# Mutating a minibinder against a ricin B lectin domain

The binder covers a patch of strands and loops on a ricin B lectin domain-containing protein from Actinomycetes. A phenylalanine and a proline offer a nonpolar surface there, bordered by loop residues that include an asparagine and a tyrosine.

Target sequence: MELKGNLIRLAGAGAAIAFGSTLLVGGATSAQAAPVNYQVINGNSSNSCLQVNISGGKGNLVLGNCDRSAKQVWQIAGGVFRNPASGHCLDGNGADVYTFPCNGGAYQKWTTTSGSPKSIKHNQSGKYLDANGTVGAQVVFQPTIGTASRWVIDQV

Starting minibinder, 67 residues: DALERRFRRLLPIDPIGYLLYLHYRDGQITRAQLERAFRAHVAVFRRTSPAARRFYPDAAAVRRIFQ

Predicted starting complex, target first:
């Protein structure tokens, strides 16, 4: 039996076997590994999307008109909201919510509710992603849930 | 100490790089997480800013920060 057969069987066994057995960690086909892109729409309006603006520091989060621009595209997996254009992830610390380089840390972990629209809870602080109005408004933390702290997450 | 000094020198030009170091220093991320996050950050920064390419001209520049 060739190495191809071993790779197939071991790949199905999970990541732990791959670490413990000098396994091939070659690239799967990039088409099968392509991440899913989302827009994140605030519950106050179907035209107000989570947007990041970066000017050399932490990313500032606002509501923008939903335009599918790179600033409004998020890849969401494992409780992490990644903006691929910036390499930043949704992050929070204390009273502040922003984007910061993706780092795997606990301050970049979020929990969403099932169904739609969803709350988006910051695991470390227990606060919810929210916004102080409509398009142009700052995205903020809020300790309680209301219409502006519920979001529709749609594939784009 | 020596690692902190090298990252602090980034502050005027790459404040994100320094903030990543502070997350490591404060125990929020591991050294391995810092190195991976910083390299990924530099890759994006070099693509979006011509000045960043002068700052981080090659992989050796990044490796020297971690020496």
């Amino acid at each position: 039996m060739e190495l191809k057969g071993n790779l197939i069987r071991l790949a199905g066994a999970g990541a732990a076997i791959a670490f413990g057995s000098t396994l091939l960690v070659g690239g799967a086909t990039s088409a099968q590994a392509a991440p899913v892109n989302y827009q994140v729409i605030n519950g106050n309006s179907s035209n107000s999307c989570l947007q990041v603006n970066i000017s050399g520091g932490k990313g500032n989060l606002v509501l923008g008109n939903c335009d599918r621009s790179a600033k409004q595209v998020w890849q969401i997996a494992g409780g992490v909201f990644r903006n691929p254009a910036s390499g930043h992830c949704l992050d929070g610390n204390g009273a502040d919510v922003y984007t910061f380089p993706c780092n795997g840390g606990a301050y970049q972990k979020w929990t969403t509710t099932s169904g739609s629209p969803k709350s988006i809870k910051h695991n470390q602080s227990g606060k919810y992603l929210d916004a102080n109005g409509t398009v142009g408004a700052q995205v903020v933390f809020q300790p309680t849930i209301g219409t502006a702290s519920r979001w529709v997450i749609d594939q784009v | 100490d020596a690692l902190e000094r090298r990252f602090r020198r980034l502050l005027p030009i790459d404040p994100i790089g320094y903030l990543l170091y502070l997350h490591y220093r404060d125990g929020q991320i591991t050294r391995a997480q810092l190195e991976r996050a910083f390299r990924a950050h530099v890759a994006v920064f070099r693509r979006t800013s011509p000045a960043a390419r002068r700052f981080y001209p090659d992989a050796a520049a990044v490796r020297r920060i971690f020496q």

In the starting model, binder helix 2 lays I16, L19, L20 and H23 against target F100. The following loop sets Q28 against target Y107 and I29 against N103. From helix 3, A37, H41 and V44 meet target N103, P101 and S86, respectively.

All structures and binding effects here are computed, not measured. Each design is made from and compared with the template, the best design so far.

## A2R

Computed binding is essentially unchanged by A2R. Neither alanine nor arginine keeps a target contact from this helix 1 position. Elsewhere, binder V44 loses touch with target S86 at no evident cost. The template keeps A2.

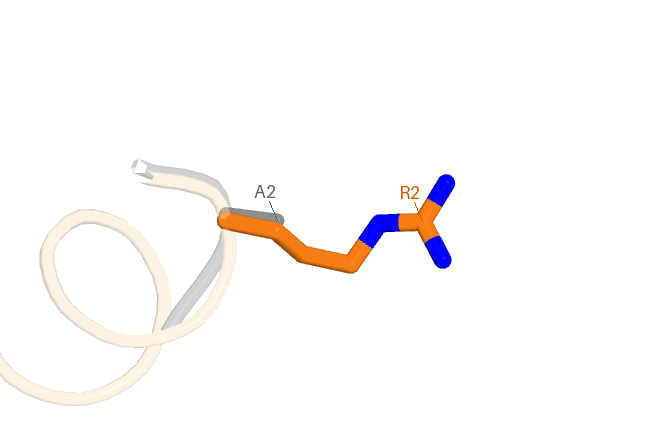
A2R, with the old side chain gray and the new one orange; target residues, blue in close-ups, are too distant to appear here. These views use one predicted model apiece and draw its polar contacts as dashes; only those that persist from model to model count as bonds in the text.

## A37L

A37L is strongly disfavored by the calculation. The helix 3 alanine rests against target N103, whereas the leucine design cannot be placed reliably on the target. There is probably room for a methyl group and little more, so A37 stays.

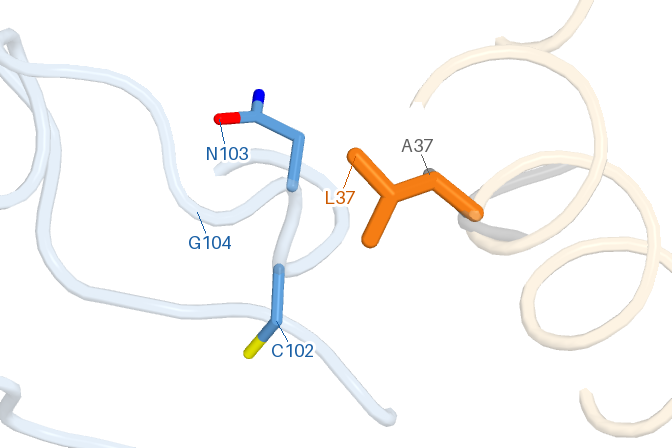
A37L laid onto the template's pose, with target C102, N103 and G104.

## L19E

With L19E, computed binding goes up. Leucine on helix 2 touches target F100; glutamate preserves that contact and adds a salt bridge to target K58. Its methylenes can lie against the ring while its carboxylate meets the lysine, which likely explains the gain. Although binder V44 loses its contact with target S86, this design becomes the template.

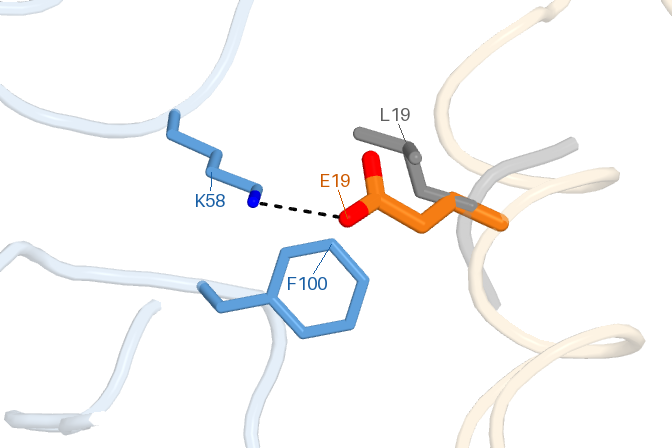
L19E beside target K58 and F100.

## I16V

The modelled interface deteriorates with I16V. Both side chains reach from helix 2 to target G57, F100 and P101, so no lost partner explains the result. Valine, one carbon smaller, may fill the space less snugly. I16 is retained.

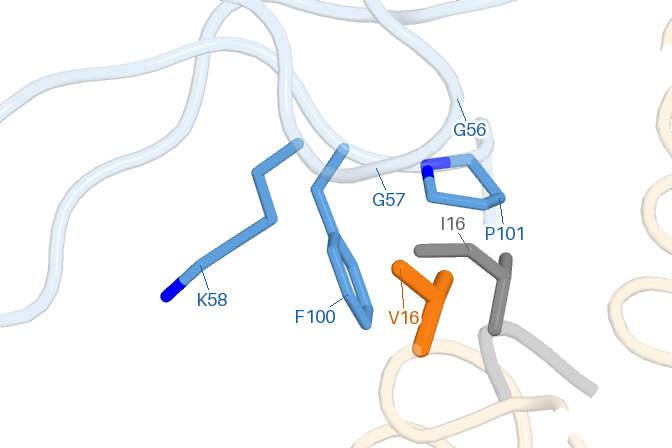
I16V among target G56, G57, K58, F100 and P101.

## E19K

Computed binding goes down sharply with E19K. Glutamate pairs with target K58 and touches F100, but lysine leaves the binder's placement uncertain. The charge reversal presumably turns attraction into repulsion, and the template keeps E19.

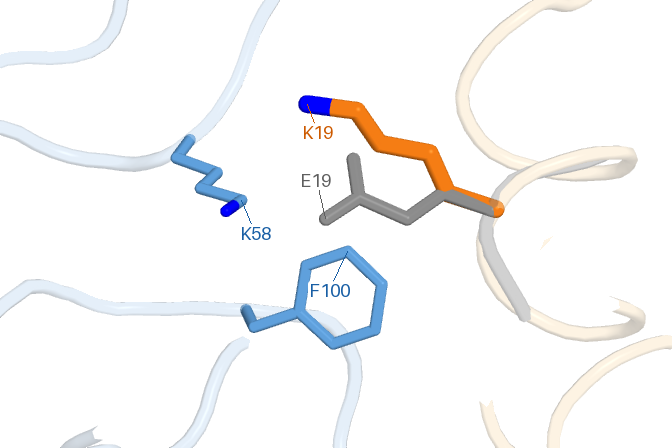
E19K overlaid on the template's pose, near target K58 and F100.

## E19M

The calculation disfavors E19M. Methionine still lies against target K58 and F100, but cannot form glutamate's salt bridge. Together with the leucine and lysine results, this suggests that negative charge contributes something packing alone cannot. E19 remains.

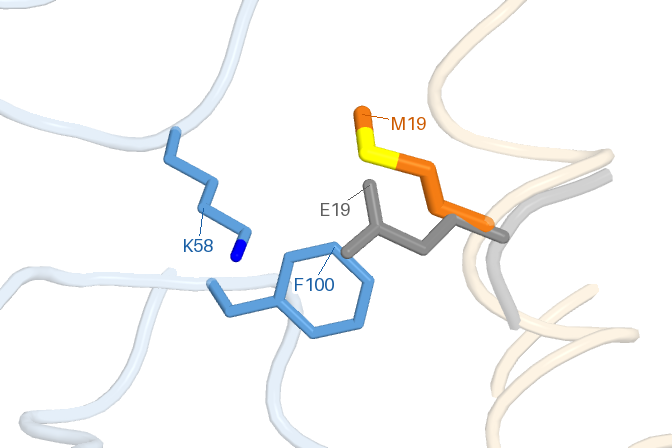
E19M with target K58 and F100.

## I29S

I29S makes the modelled interface deteriorate badly and is dropped. The loop isoleucine leans on target N103, while the serine design has no dependable bound arrangement. A small polar side chain may give up both that packing and support for the binder's loop.

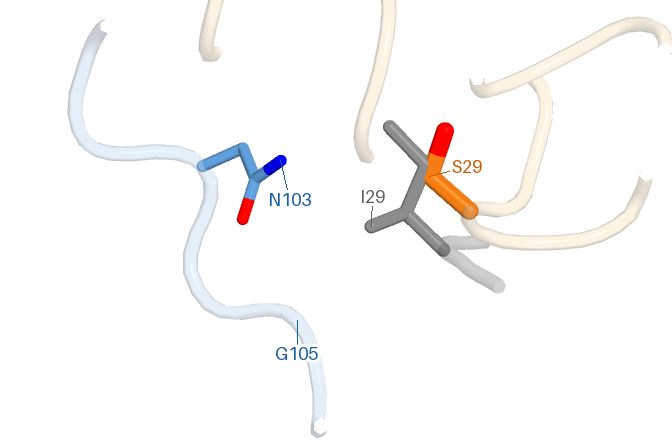
I29S near target N103 and G105.

## I16W

I16W is heavily disfavored in the calculation. Isoleucine fits against target G57, F100 and P101; with tryptophan, no trustworthy complex emerges. The indole is probably too bulky. Since valine also loses ground, the site appears selective for size, and I16 stays.

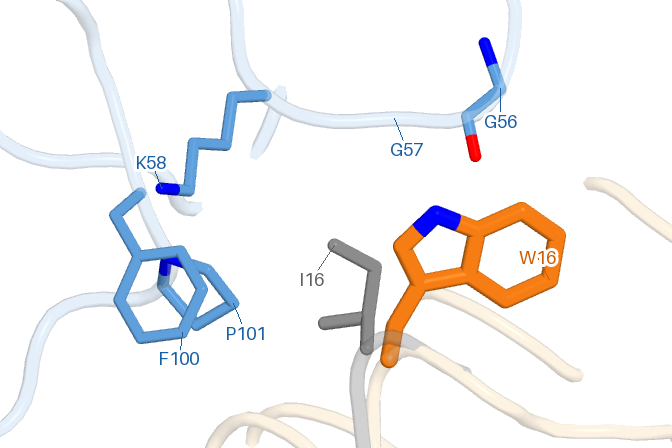
I16W placed on the template's pose, with target G56, G57, K58, F100 and P101.

## D58N

Computed binding goes up with D58N. This binder loop position has no persistent target contact before or after, so the contacts do not explain the gain. Removing a negative charge might act indirectly, through loop conformation or overall electrostatics. N58 joins E19 in the template.

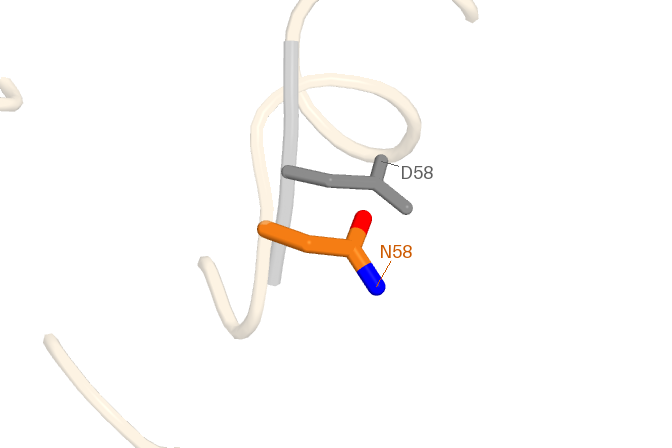
Binder mutation D58N, with no target residue near enough to draw.

## H23R

The modelled interface improves with H23R. Histidine on helix 2 touches target F100, and the longer arginine keeps that contact while forming a salt bridge with target D91. It also brings positive charge close to target K58, a cost the new pairing apparently outweighs. The template now carries E19, R23 and N58.

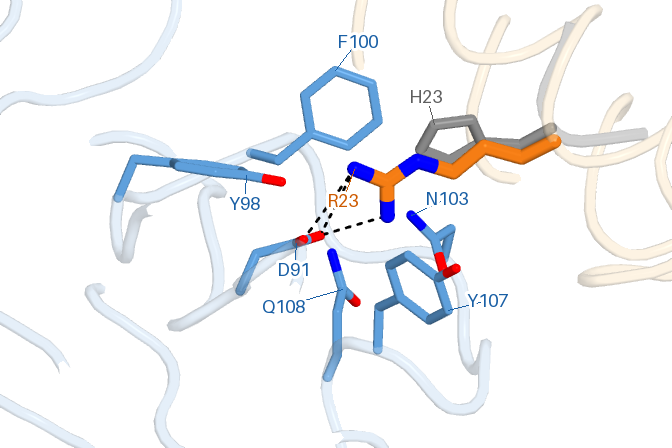
H23R with target D91, Y98, F100, N103, Y107 and Q108.

## A40S

A40S leaves computed binding about level. Neither residue engages the target steadily from this helix 3 position, so the added hydroxyl has no lasting partner there. The template keeps alanine.

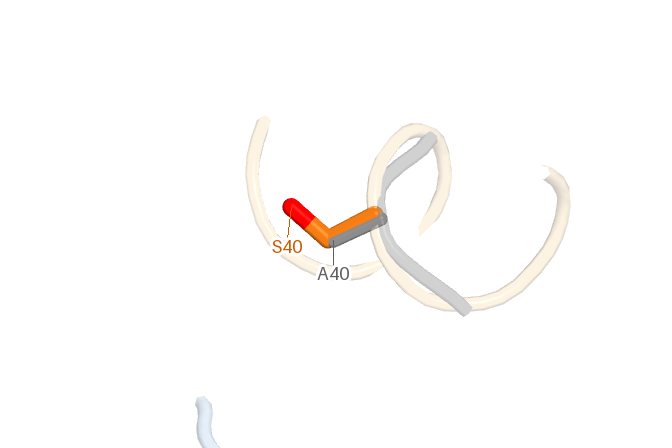
A40S, with no target residue within drawing range.

## Q28V

The calculation is indifferent to Q28V. Valine rests on target Y107 just as the loop glutamine does, suggesting that this contact needs no amide. Binder R23 gains a hydrogen bond to target Y98 without a clear overall benefit, and Q28 stays.

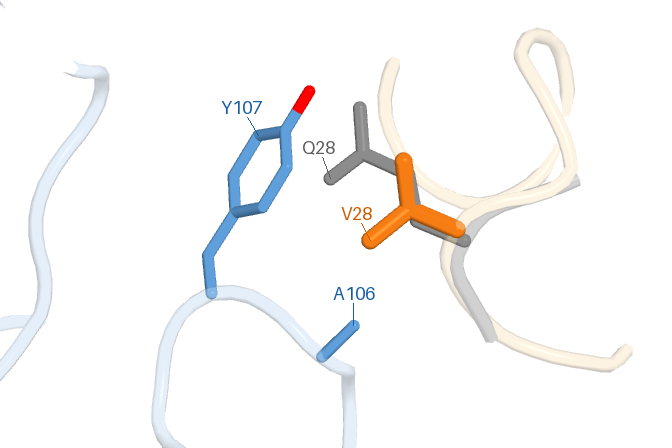
Q28V beside target A106 and Y107.

## L11A

With L11A, the modelled interface holds steady. Neither leucine nor alanine makes a lasting target contact from helix 1, so the lost bulk seems dispensable for predicted binding. The mutation is not carried forward.

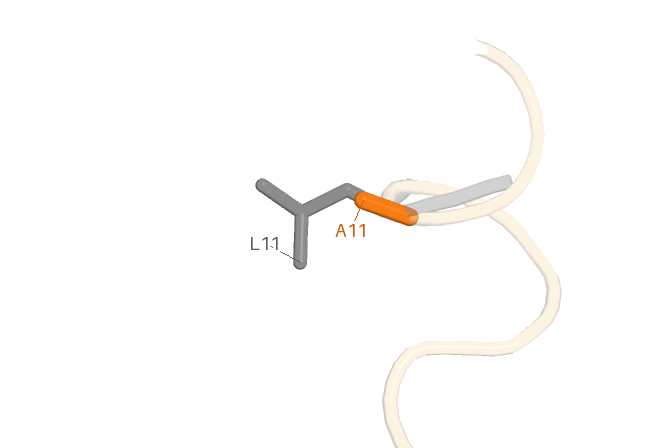
L11A, with the target too distant to show.

## I13V

I13V is neither favored nor disfavored by the calculation, and I13 remains. This helix 1 position lacks steady target contacts in both designs. The same trimming is costly at binder position 16, probably because that side chain lies in the interface.

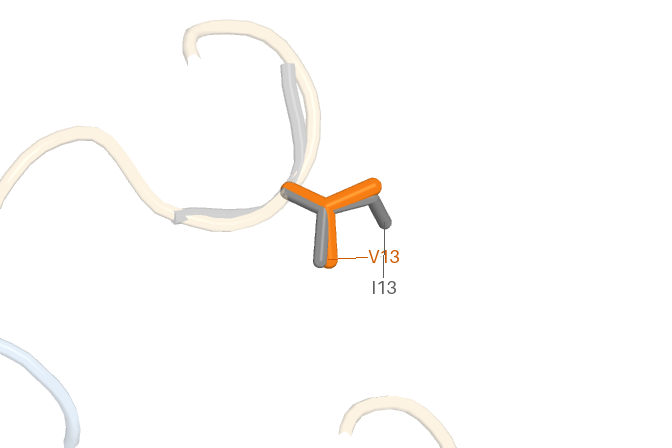
I13V, with no target residue close enough to appear.

## R46V

Computed binding stays about the same with R46V. Neither side chain holds on to the target from this helix 3 site. A hydrogen bond appears between binder Q33 and the backbone of target G104, but brings no evident advantage. The template is unchanged.

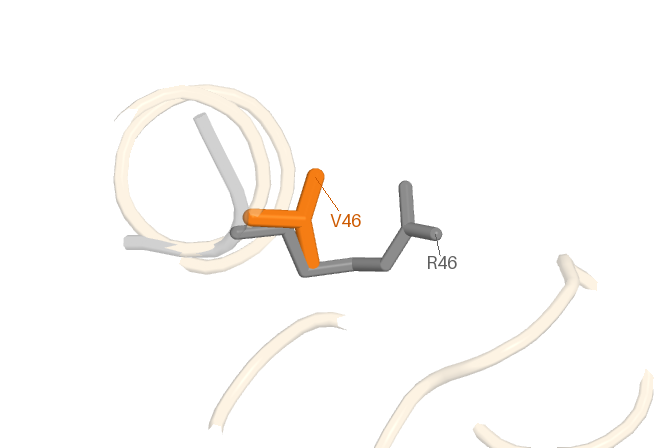
R46V, with no target residue nearby to draw.

## R23M

The modelled interface deteriorates severely with R23M. Arginine bridges to target D91 and touches F100, whereas the methionine design finds no reliable placement. Methionine is long and flexible but uncharged, so loss of the D91 pairing is a plausible cause. R23 is kept.

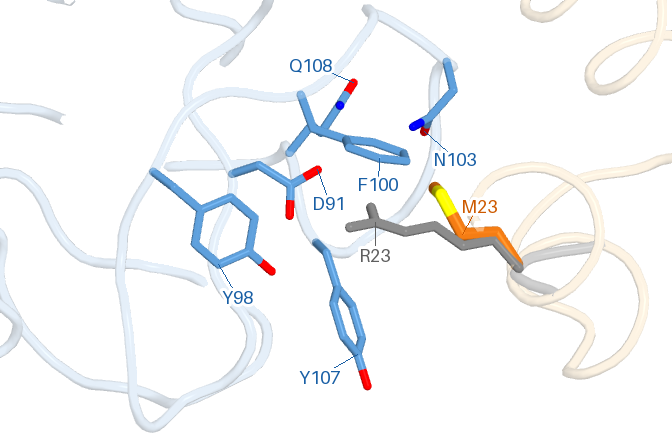
R23M superposed on the template's pose, with target D91, Y98, F100, N103, Y107 and Q108.

## Q28E

Q28E makes no appreciable difference to computed binding and is not adopted. Glutamate maintains the loop's contact with target Y107, and binder Q33 gains a hydrogen bond to the target G104 backbone. Position 28 appears tolerant of both shape and charge changes.

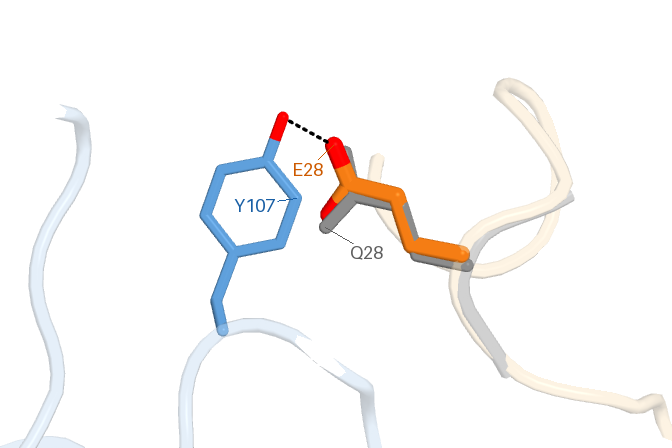
Q28E next to target Y107.

## R23L

Computed binding goes down steeply with R23L, so R23 stays. Arginine's contacts with target D91 and F100 give way to a complex too uncertain to interpret. The missing salt bridge may not be the whole explanation, because the original histidine also lacks it yet sits against F100. Both leucine and methionine fare poorly, suggesting that this site prefers a polar group.

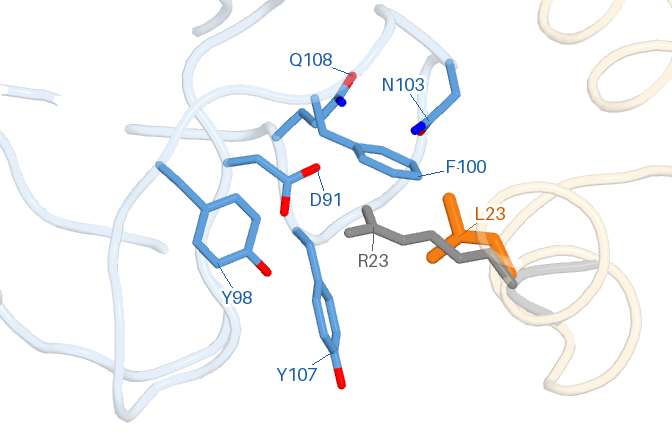
R23L laid onto the template's pose, with target D91, Y98, F100, N103, Y107 and Q108.

## L19E, H23R and D58N together

The best design overall carries L19E, H23R and D58N. Its computed binding is far better than that of the starting design, and its interface is predicted with confidence.

Final sequence: DALERRFRRLLPIDPIGYELYLRYRDGQITRAQLERAFRAHVAVFRRTSPAARRFYPNAAAVRRIFQ

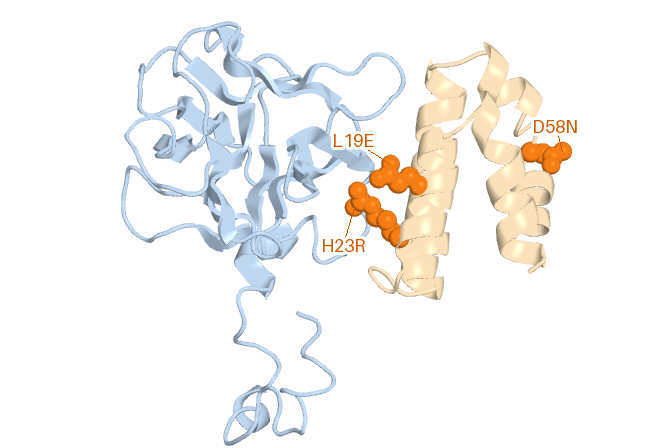
The whole final complex, with the target pale blue, the binder pale orange and the side chains from L19E, H23R and D58N as orange spheres.

## What this target wants from a binder

The predictions favor nonpolar packing on target F100 and P101, flanked by complementary charges. Binder helix 2 supplies most of this: a medium-sized hydrophobe, isoleucine, at 16; glutamate at 19 for target K58; and arginine at 23 for target D91. All three also touch F100. Binder L20 and H41 cover target F100 and P101, respectively, though no alternatives are tested there.

Around target N103, the calculation prefers binder I29 to a small polar residue and the compact A37 to a larger hydrophobe. Binder position 28 accepts glutamine, valine or glutamate against target Y107. Away from the interface, binder N58 is favored for reasons that remain unclear, while the mutations tried at 2, 11, 13, 40 and 46 are about neutral.

The predictions argue against shrinking or greatly enlarging binder I16, crowding position 37, removing the hydrophobic bulk at 29, neutralizing or reversing the charge at 19, and placing a nonpolar side chain at 23.